Designing a minibinder against a Flavobacteriaceae DNA-deoxyinosine glycosylase

The site on this DNA-deoxyinosine glycosylase from Flavobacteriaceae posed a problem of mixed chemistry. Leucines, aromatic rings and a methionine lay among acidic side chains, spread over helices and loops. A binder had to cover the nonpolar surface without stranding the neighboring carboxylates and backbone groups, which need either water or a polar partner.

The target sequence was: MKTAFLPFIDSESEIIILGTFPSEKSLDRMEYYGNKQNQFWKLIYDVYETEYESVYSERLLFLKENKVALWDIFQSCERKGSLDSNIMHPEANDFEKLFANYPNLIKIVFSSKNAYNYYKKYVGNNFGKEILIMPSTSGLYASMNYNDKLEIWKKIK

The starting design, a 67-residue minibinder with three helices, was: MAKLKLSSSGSLSNNPKDIERAVKKRGIEKVEKLYEKLIERAKESGRKDWLEAYQQVLAILKEIKER

In silico complex, binder last:
Amino acid sequence: MKTAFLPFIDSESEIIILGTFPSEKSLDRMEYYGNKQNQFWKLIYDVYETEYESVYSERLLFLKENKVALWDIFQSCERKGSLDSNIMHPEANDFEKLFANYPNLIKIVFSSKNAYNYYKKYVGNNFGKEILIMPSTSGLYASMNYNDKLEIWKKIK
Amino acid sequence: MAKLKLSSSGSLSNNPKDIERAVKKRGIEKVEKLYEKLIERAKESGRKDWLEAYQQVLAILKEIKER
């Protein structure tokens, strides 16, 4: 049984970005999107036209300043490796409670189509929020070039 | 298992040099508030592993303040 991260969020957050579940590298490092091959951090800095920072606490402050929260759809699951297709016995986070506690959230951003499909299946309710589905930031998603990913990701602003 | 790998995993998010860089850039109060909120969340969720990791950062910040 593997357990996901705590949400990174505060009362000022306006956008929440949801992945399915942390990778093994992210769990080991205790950092959201901690696999160095994952493009998330480079993309999000480019979306906000800010120079990338390698220090994780700086990256968290960057998200907070831009009113961006992070979480995942599943709080726990069984999985061999890091592939979403290997997820067994998932338990979803309580999004009704999340949106009740954080009323300034207006957008739900899915960091992949796969995350959106899992959200529909296990949660289903959009809670009146705008839904945005982004191309995967995983280094394994190579069919779309970086600039095309960035143009789509820019729509989260 | 439940062992924290903050110093042995290659993760440097609580590395003292990295925390000092954040303090120089953002000021110590902003970095303290970040970790106080993270600790509050960890306590509410009963996540001892995250609580211990964040408390290590507060200890580093205390040492920085005492210089």

All structures and binding effects described here were computed, not measured. Each candidate was made from the current lead, the best design up to that point, and compared with it. Target residues are identified as such, and all others belong to the binder.

1. Ala22→Thr with Leu34→Lys was predicted to bind far more weakly than the starting design. The model could not place this candidate reliably. Leu34, in helix 2, had nestled against target Phe8, Ser57, Leu60 and Leu61, so a charge in that largely nonpolar patch was the likelier culprit, although Ala22 had also touched target Glu58.

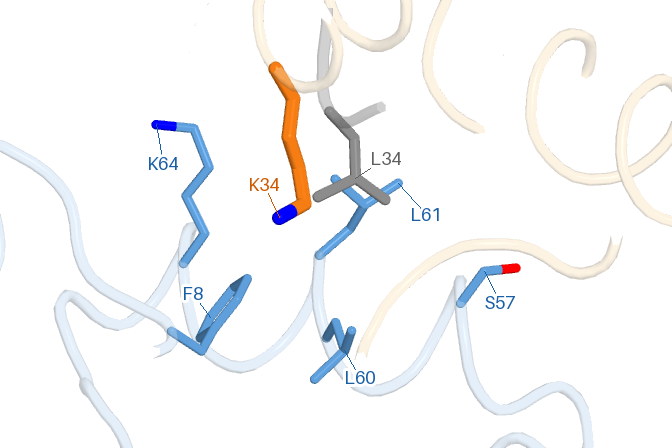
Leu34→Lys beside target Phe8, Leu60 and Leu61, with the old side chain gray, the new one orange and target residues blue. These views use one predicted model apiece and draw its polar contacts as dashes; the description keeps to bonds found in a majority of the models.

2. Gly10→Ser, Arg26→Glu and Lys30→Glu gave a large predicted loss. No dependable complex emerged. Arg26, in helix 1, had formed salt bridges with target Glu58 and Glu65, and Lys30 had rested on target Leu61. Two new carboxylates facing this acidic helix plausibly caused repulsion.

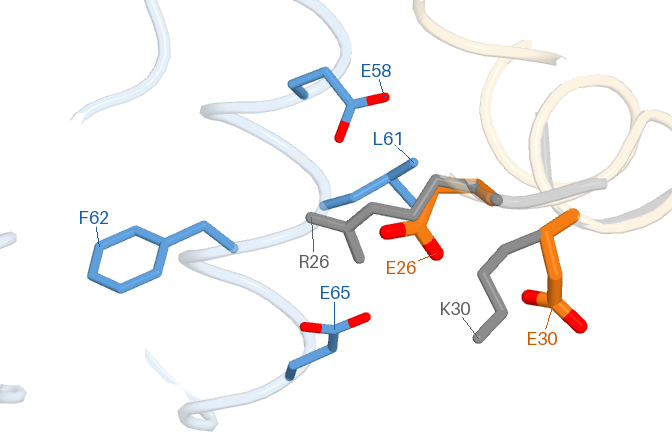
Arg26→Glu and Lys30→Glu, laid onto the earlier pose, near target Glu58, Leu61 and Glu65.

3. Arg26→Tyr was predicted to bind far more tightly, and this candidate became the current lead. The tyrosine gave up both salt bridges but hydrogen-bonded to target Glu53 and lay against target Glu53, Glu58, Leu61 and Glu65. Meanwhile Arg21 took over the pairing with target Glu58 and bonded to target Ser54. A ring with a polar tip apparently suited a leucine surrounded by glutamates.

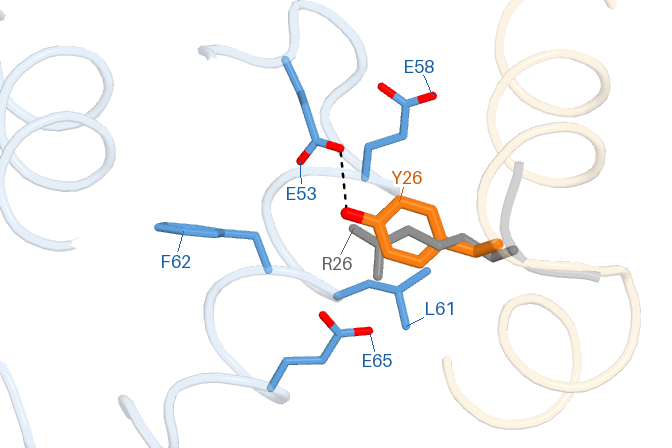
Arg26→Tyr among target Glu53, Glu58, Leu61 and Glu65.

4. Arg41→Leu scored below the current lead. From helix 2, the arginine had hydrogen-bonded to target Tyr102 and the backbone of target Pro7 and Ile9. Leucine, shorter and without side-chain donors, only grazed them, which probably explained the loss.

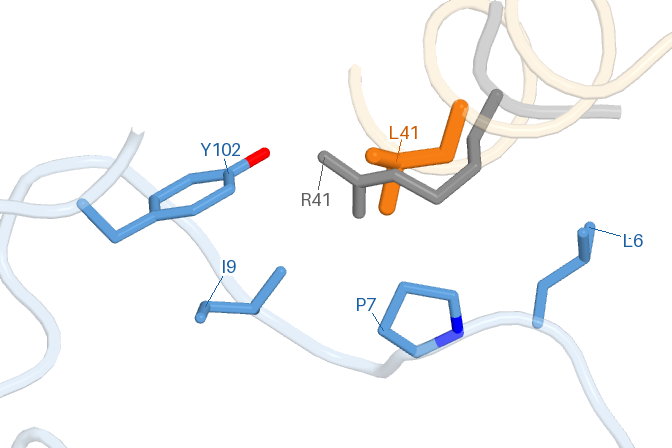
Arg41→Leu near target Pro7, Ile9 and Tyr102.

5. Leu6→Phe, Asp18→Trp and Leu38→Phe made binding much less likely, by the model. Asp18 had sat against target Val55, Leu38 had brushed target Leu60, and Leu6 had lacked a stable partner. Three larger rings may have crowded the interface or the fold, but there was no trustworthy pose to check.

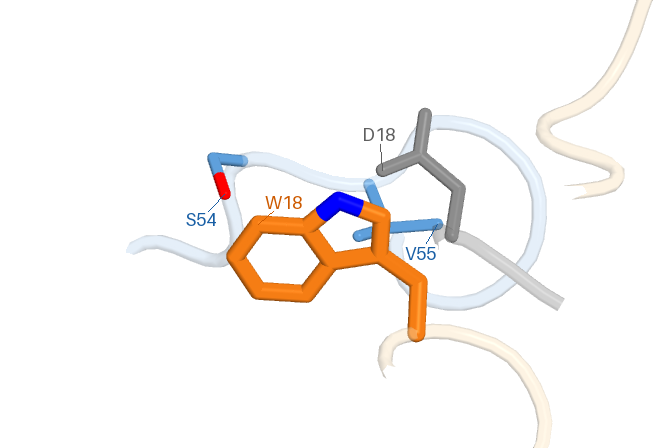
Asp18→Trp beside target Ser54 and Val55.

6. Tyr26→Phe, Val31→Ser and Ala42→Glu were predicted to be strongly deleterious. The binding mode became uncertain. Phenylalanine lacked the hydroxyl that could bond to target Glu53, but the other substitutions put polar groups near target Leu61 and target Leu6, so the hydroxyl's worth was not isolated.

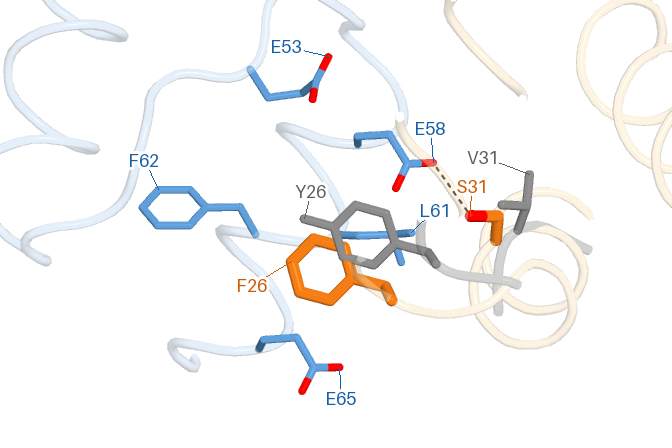
Tyr26→Phe and Val31→Ser near target Glu53, Leu61 and Phe62.

7. Arg21→Lys with Lys30→His scored far below the current lead. The pair yielded no credible pose. Arg21 had engaged target Ser54, Val55 and Glu58, while Lys30 had paired with target Glu65. Lysine offers fewer hydrogen-bonding arrangements than arginine, and histidine is mostly uncharged, so both links may have weakened.

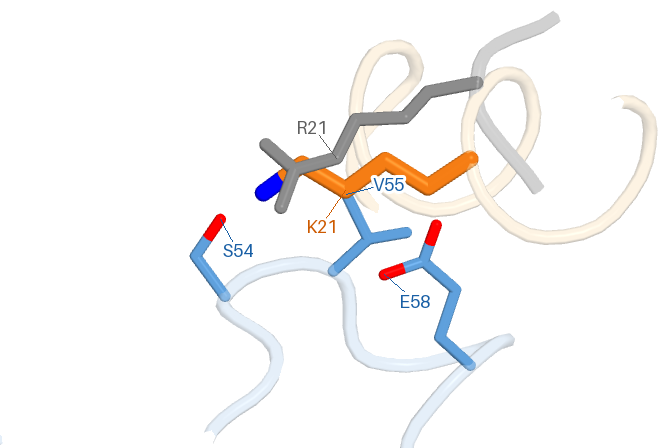
Arg21→Lys, laid onto the earlier pose, near target Ser54, Val55 and Glu58.

8. Leu34→Tyr with Arg41→Phe brought a large predicted loss. The binder adopted a different pose, with Tyr34 against target Asp10 and Phe41 among target Pro7, Trp71, Leu98 and their neighbors. These new contacts apparently could not replace the leucine's nonpolar seat and the arginine's hydrogen bonds.

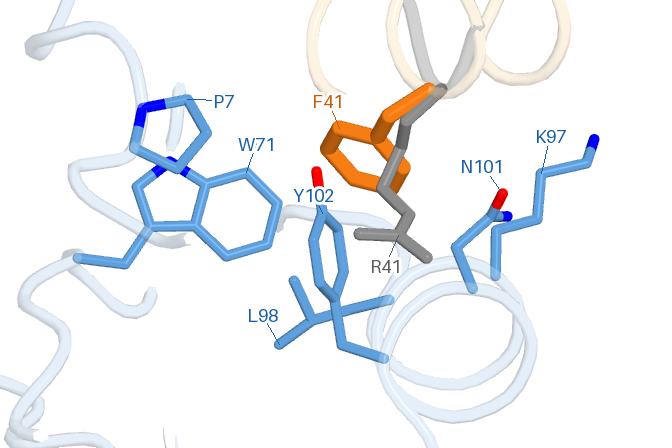
Arg41→Phe near target Pro7, Trp71 and Leu98, with the old binder laid onto the new pose.

9. Leu12→Phe with Lys37→Leu gave a predicted gain, and both were carried forward. Lys37 had made no lasting contact, whereas Leu37 met target Phe8, a natural nonpolar partner. Position 12, in the N-terminal loop, lost its contact with target Met30. The pose also shifted, pairing the backbones of Ser11 and target Tyr56, so neither substitution could be credited alone.

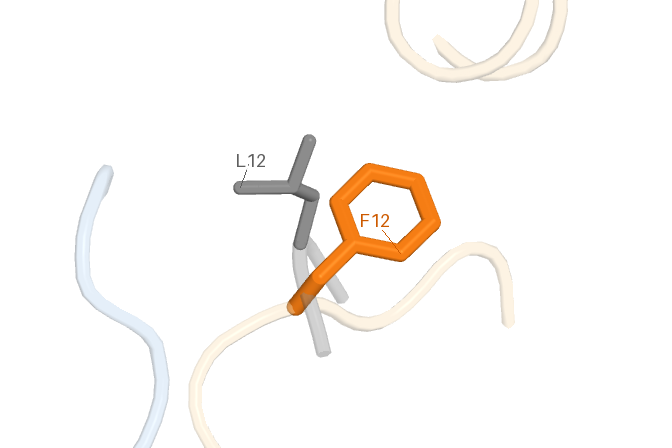
Leu12→Phe, with the old binder laid onto the new pose and no target residue close enough to draw.

10. Ser9→Asn, Asn14→Asp and Arg41→Leu were predicted to be neutral together and were not kept. In a shifted pose, Asp14 hydrogen-bonded to target Ser57 and the backbone of target Tyr56 and Ser57, where Asn14 had been idle. Leu41 lost the arginine's backbone bonds, Ser11 lost its pairing with target Tyr56, and Asn9 found no partner. Gains and losses may have cancelled.

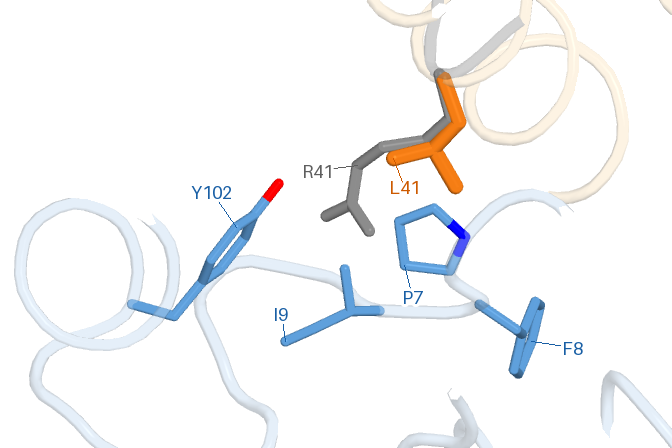
Arg41→Leu near target Pro7, Phe8 and Ile9, with the old binder laid onto the new pose.

11. With Ser8→Ala, Ala22→Arg and Leu38→Met, the binder was predicted to bind much more weakly. Arg22 gained a salt bridge to target Glu58, and Met38 reached target Tyr56 and Leu60. However, Tyr26 lost its hydrogen bonds to target Glu53 and the target Glu58 backbone, suggesting that the longer side chains had disturbed something more valuable.

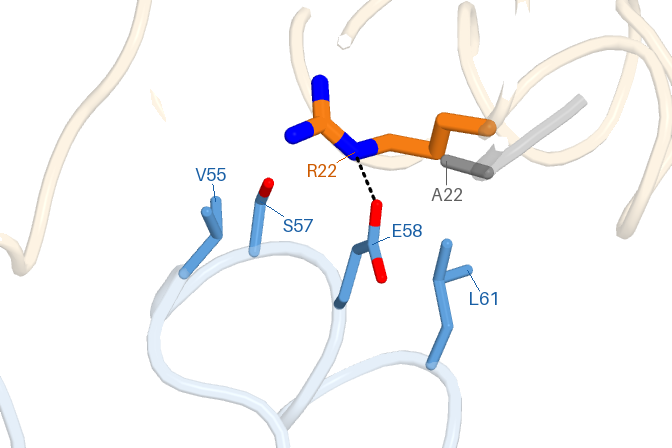
Ala22→Arg near target Val55, Glu58 and Leu61.

12. Leu6→Arg, Asp18→Leu and Leu38→Phe scored far below the current lead. Leu18 met target Val55, and Phe38 covered target Tyr56, Ser57 and Leu60. Against that, Lys30 lost its salt bridge with target Glu65 and Ser11 its backbone bond to target Tyr56. This exchange did not clearly explain so large a drop.

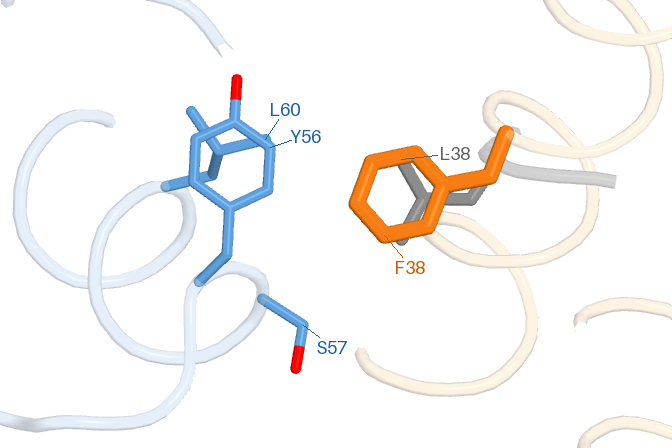
Leu38→Phe beside target Tyr56, Ser57 and Leu60.

13. Leu6→Val, Ala42→Gly and Glu44→Gln produced a large predicted loss. None of the original residues had more than skimmed the target, so their contacts explained little. Glycine may have loosened helix 2, where neighboring Arg41 lost its bond to target Pro7, and the N-terminal loop also changed partners.

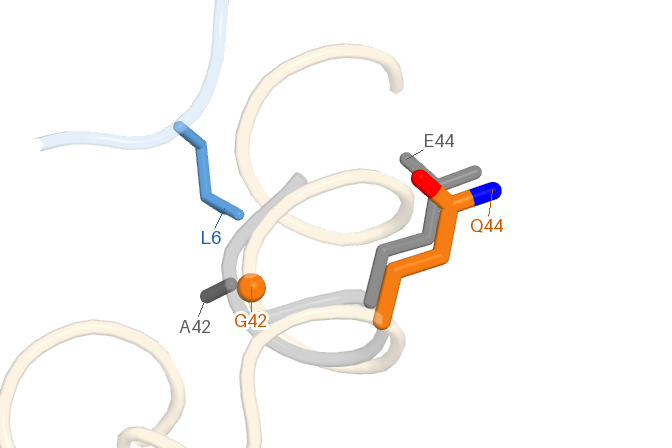
Glu44→Gln and Ala42→Gly near target Leu6, with the old binder laid onto the new pose.

14. Leu6→Tyr, Asp18→His and Tyr26→Asn were predicted to be strongly deleterious. In a shifted pose, Tyr6 reached target Met30 and His18 target Val55, but Asn26 retained only target Leu61 of the tyrosine's partners. The small amide probably could not span the surface between target Glu53 and Glu65.

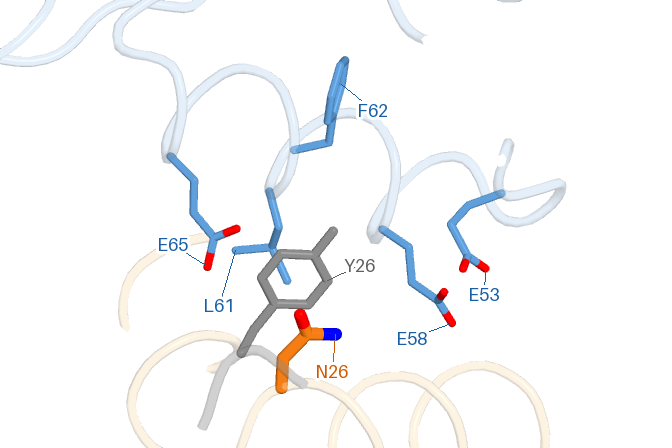
Tyr26→Asn among target Glu53, Leu61, Phe62 and Glu65.

15. Tyr26→Asn, Leu34→Ala and Arg47→Ile left the design far less likely to bind, by the model. No convincing arrangement was found. Two side chains covering target Leu61 shrank at once, and isoleucine could not reproduce the bond from loop residue Arg47 to the target Asp28 backbone. Any of these could have contributed.

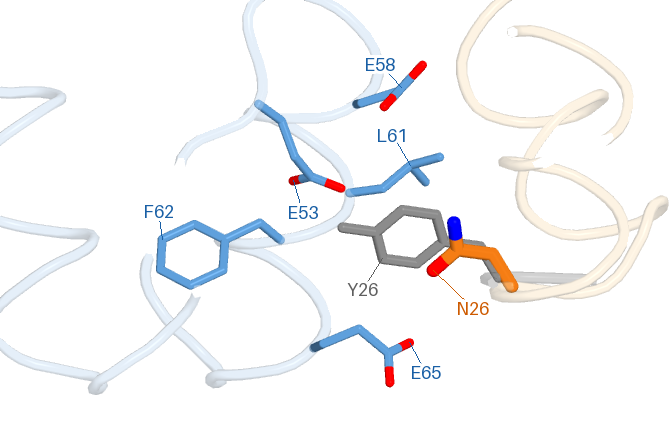
Tyr26→Asn, laid onto the earlier pose, near target Glu53, Leu61 and Glu65.

16. Ser11→Pro alone caused a large predicted loss. This loop serine had hydrogen-bonded to target Glu31 and Arg59 and paired its backbone with target Tyr56. Proline merely leaned on target Arg29, Met30 and Glu31. Lacking both a hydroxyl and an amide hydrogen, and restricting the loop's shape, it probably could not sustain the polar network.

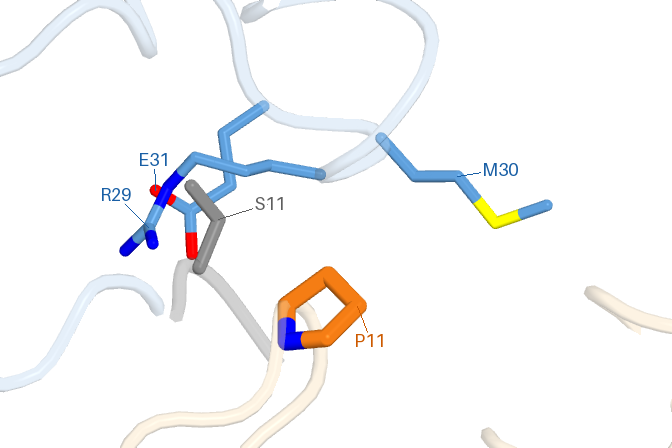
Ser11→Pro near target Arg29, Met30 and Glu31, with the old binder laid onto the new pose.

17. Asn14→Asp, Glu40→Lys and Arg41→Leu were predicted to be beneficial, and this candidate became the current lead. Asp14 again bonded to target Tyr56 and Ser57, plausibly because a carboxylate suits the free backbone amides at the start of a helix. As the pose shifted, Ser11 switched to the target Asp28 backbone, Ser13 bonded to target Glu31, and Leu6 met target Met30. Lys40 and Leu41 made only glancing contacts. Candidate 10 had shared Asp14 and Leu41, so the difference lay in gaining Lys40 or keeping Ser9, for reasons the contacts left unclear.

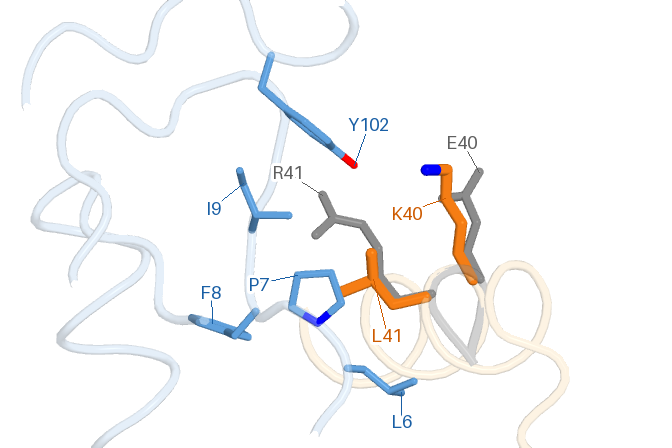
Arg41→Leu and Glu40→Lys near target Pro7, Phe8 and Tyr102, with the old binder laid onto the new pose.

18. Arg21→Gly, Leu37→Asp and Arg47→Asn gave a candidate predicted to bind more weakly. Gly21 surrendered the bonds to target Ser54 and Glu58, and Asn47 no longer reached target Ala4 or target Leu6. Asp37 formed a salt bridge with target Lys64, apparently too little to offset the loss of two arginines.

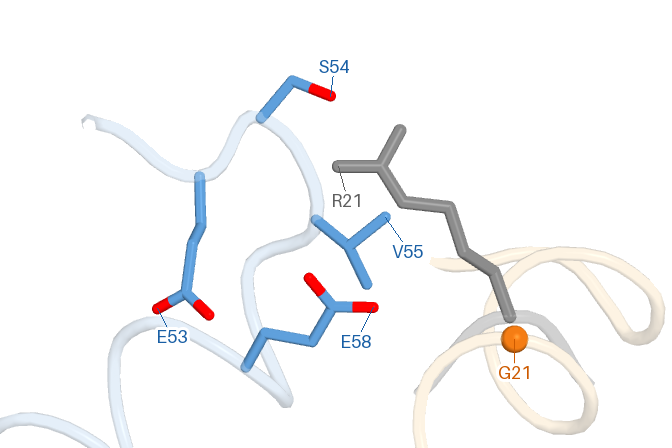
Arg21→Gly near target Ser54, Val55 and Glu58.

19. Lys30→Glu with Ala53→Ile scored about level with the current lead, which was retained. The salt bridge to target Glu65 disappeared, while Ile53, in helix 3, settled against target Met30. Either the new packing compensated or that bridge had mattered little.

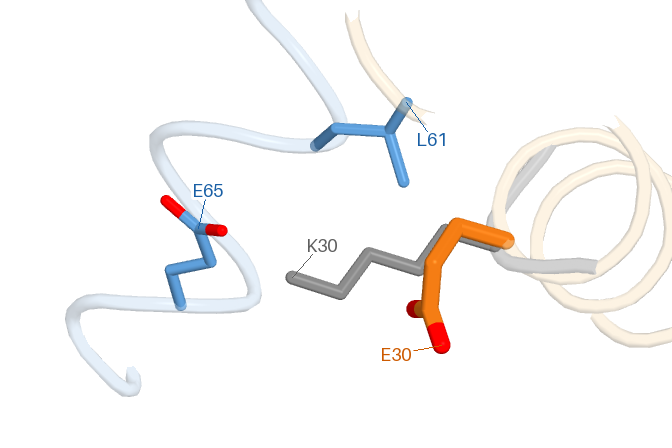
Lys30→Glu near target Leu61 and Glu65.

The best design overall was candidate 17, which carried Leu12→Phe, Asn14→Asp, Arg26→Tyr, Lys37→Leu, Glu40→Lys and Arg41→Leu. It had a confidently modelled interface and was predicted to bind far more tightly than the starting design.

Its sequence was: MAKLKLSSSGSFSDNPKDIERAVKKYGIEKVEKLYELLIKLAKESGRKDWLEAYQQVLAILKEIKER

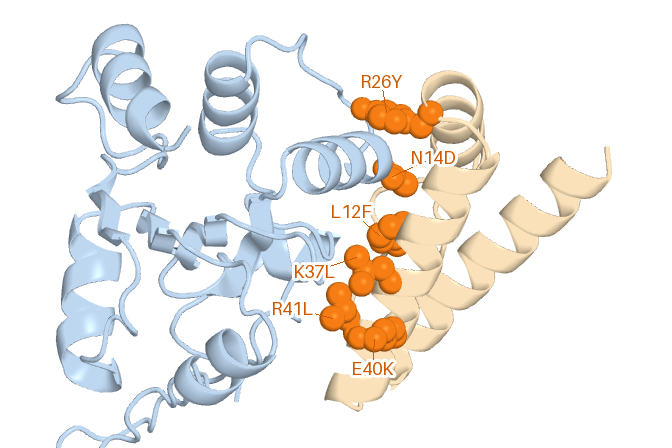
The final complex, with the target pale blue, the binder pale orange and side chains that differ from the start as orange spheres.

For this target, the predictions favored a nonpolar center edged with hydrogen bonds. The clearest preference was for tyrosine at position 26, covering target Leu61 and bonding to target Glu53. Leucines at 34 and 38 covered target Phe8 and Leu60, while Trp50, never varied, lay on target Phe5, Leu6 and Met30. Around them, the favored design used arginine at 21 for target Ser54 and Glu58, aspartate at 14 for target Tyr56 and Ser57, and Ser11 and Arg47 for the target backbone. Lys25 and Lys30 paired with target glutamates, though Lys30 appeared negotiable. Leucine at 41 was a predicted loss alone and was accepted only alongside other substitutions.

The predictions disfavored proline at 11 and, with the caveat that these came in combinations, replacing Leu34, Tyr26, Arg21 or Arg47, or putting methionine or phenylalanine at 38. Extra salt bridges or packing did not guarantee a predicted gain, particularly when established hydrogen bonds were lost along the way.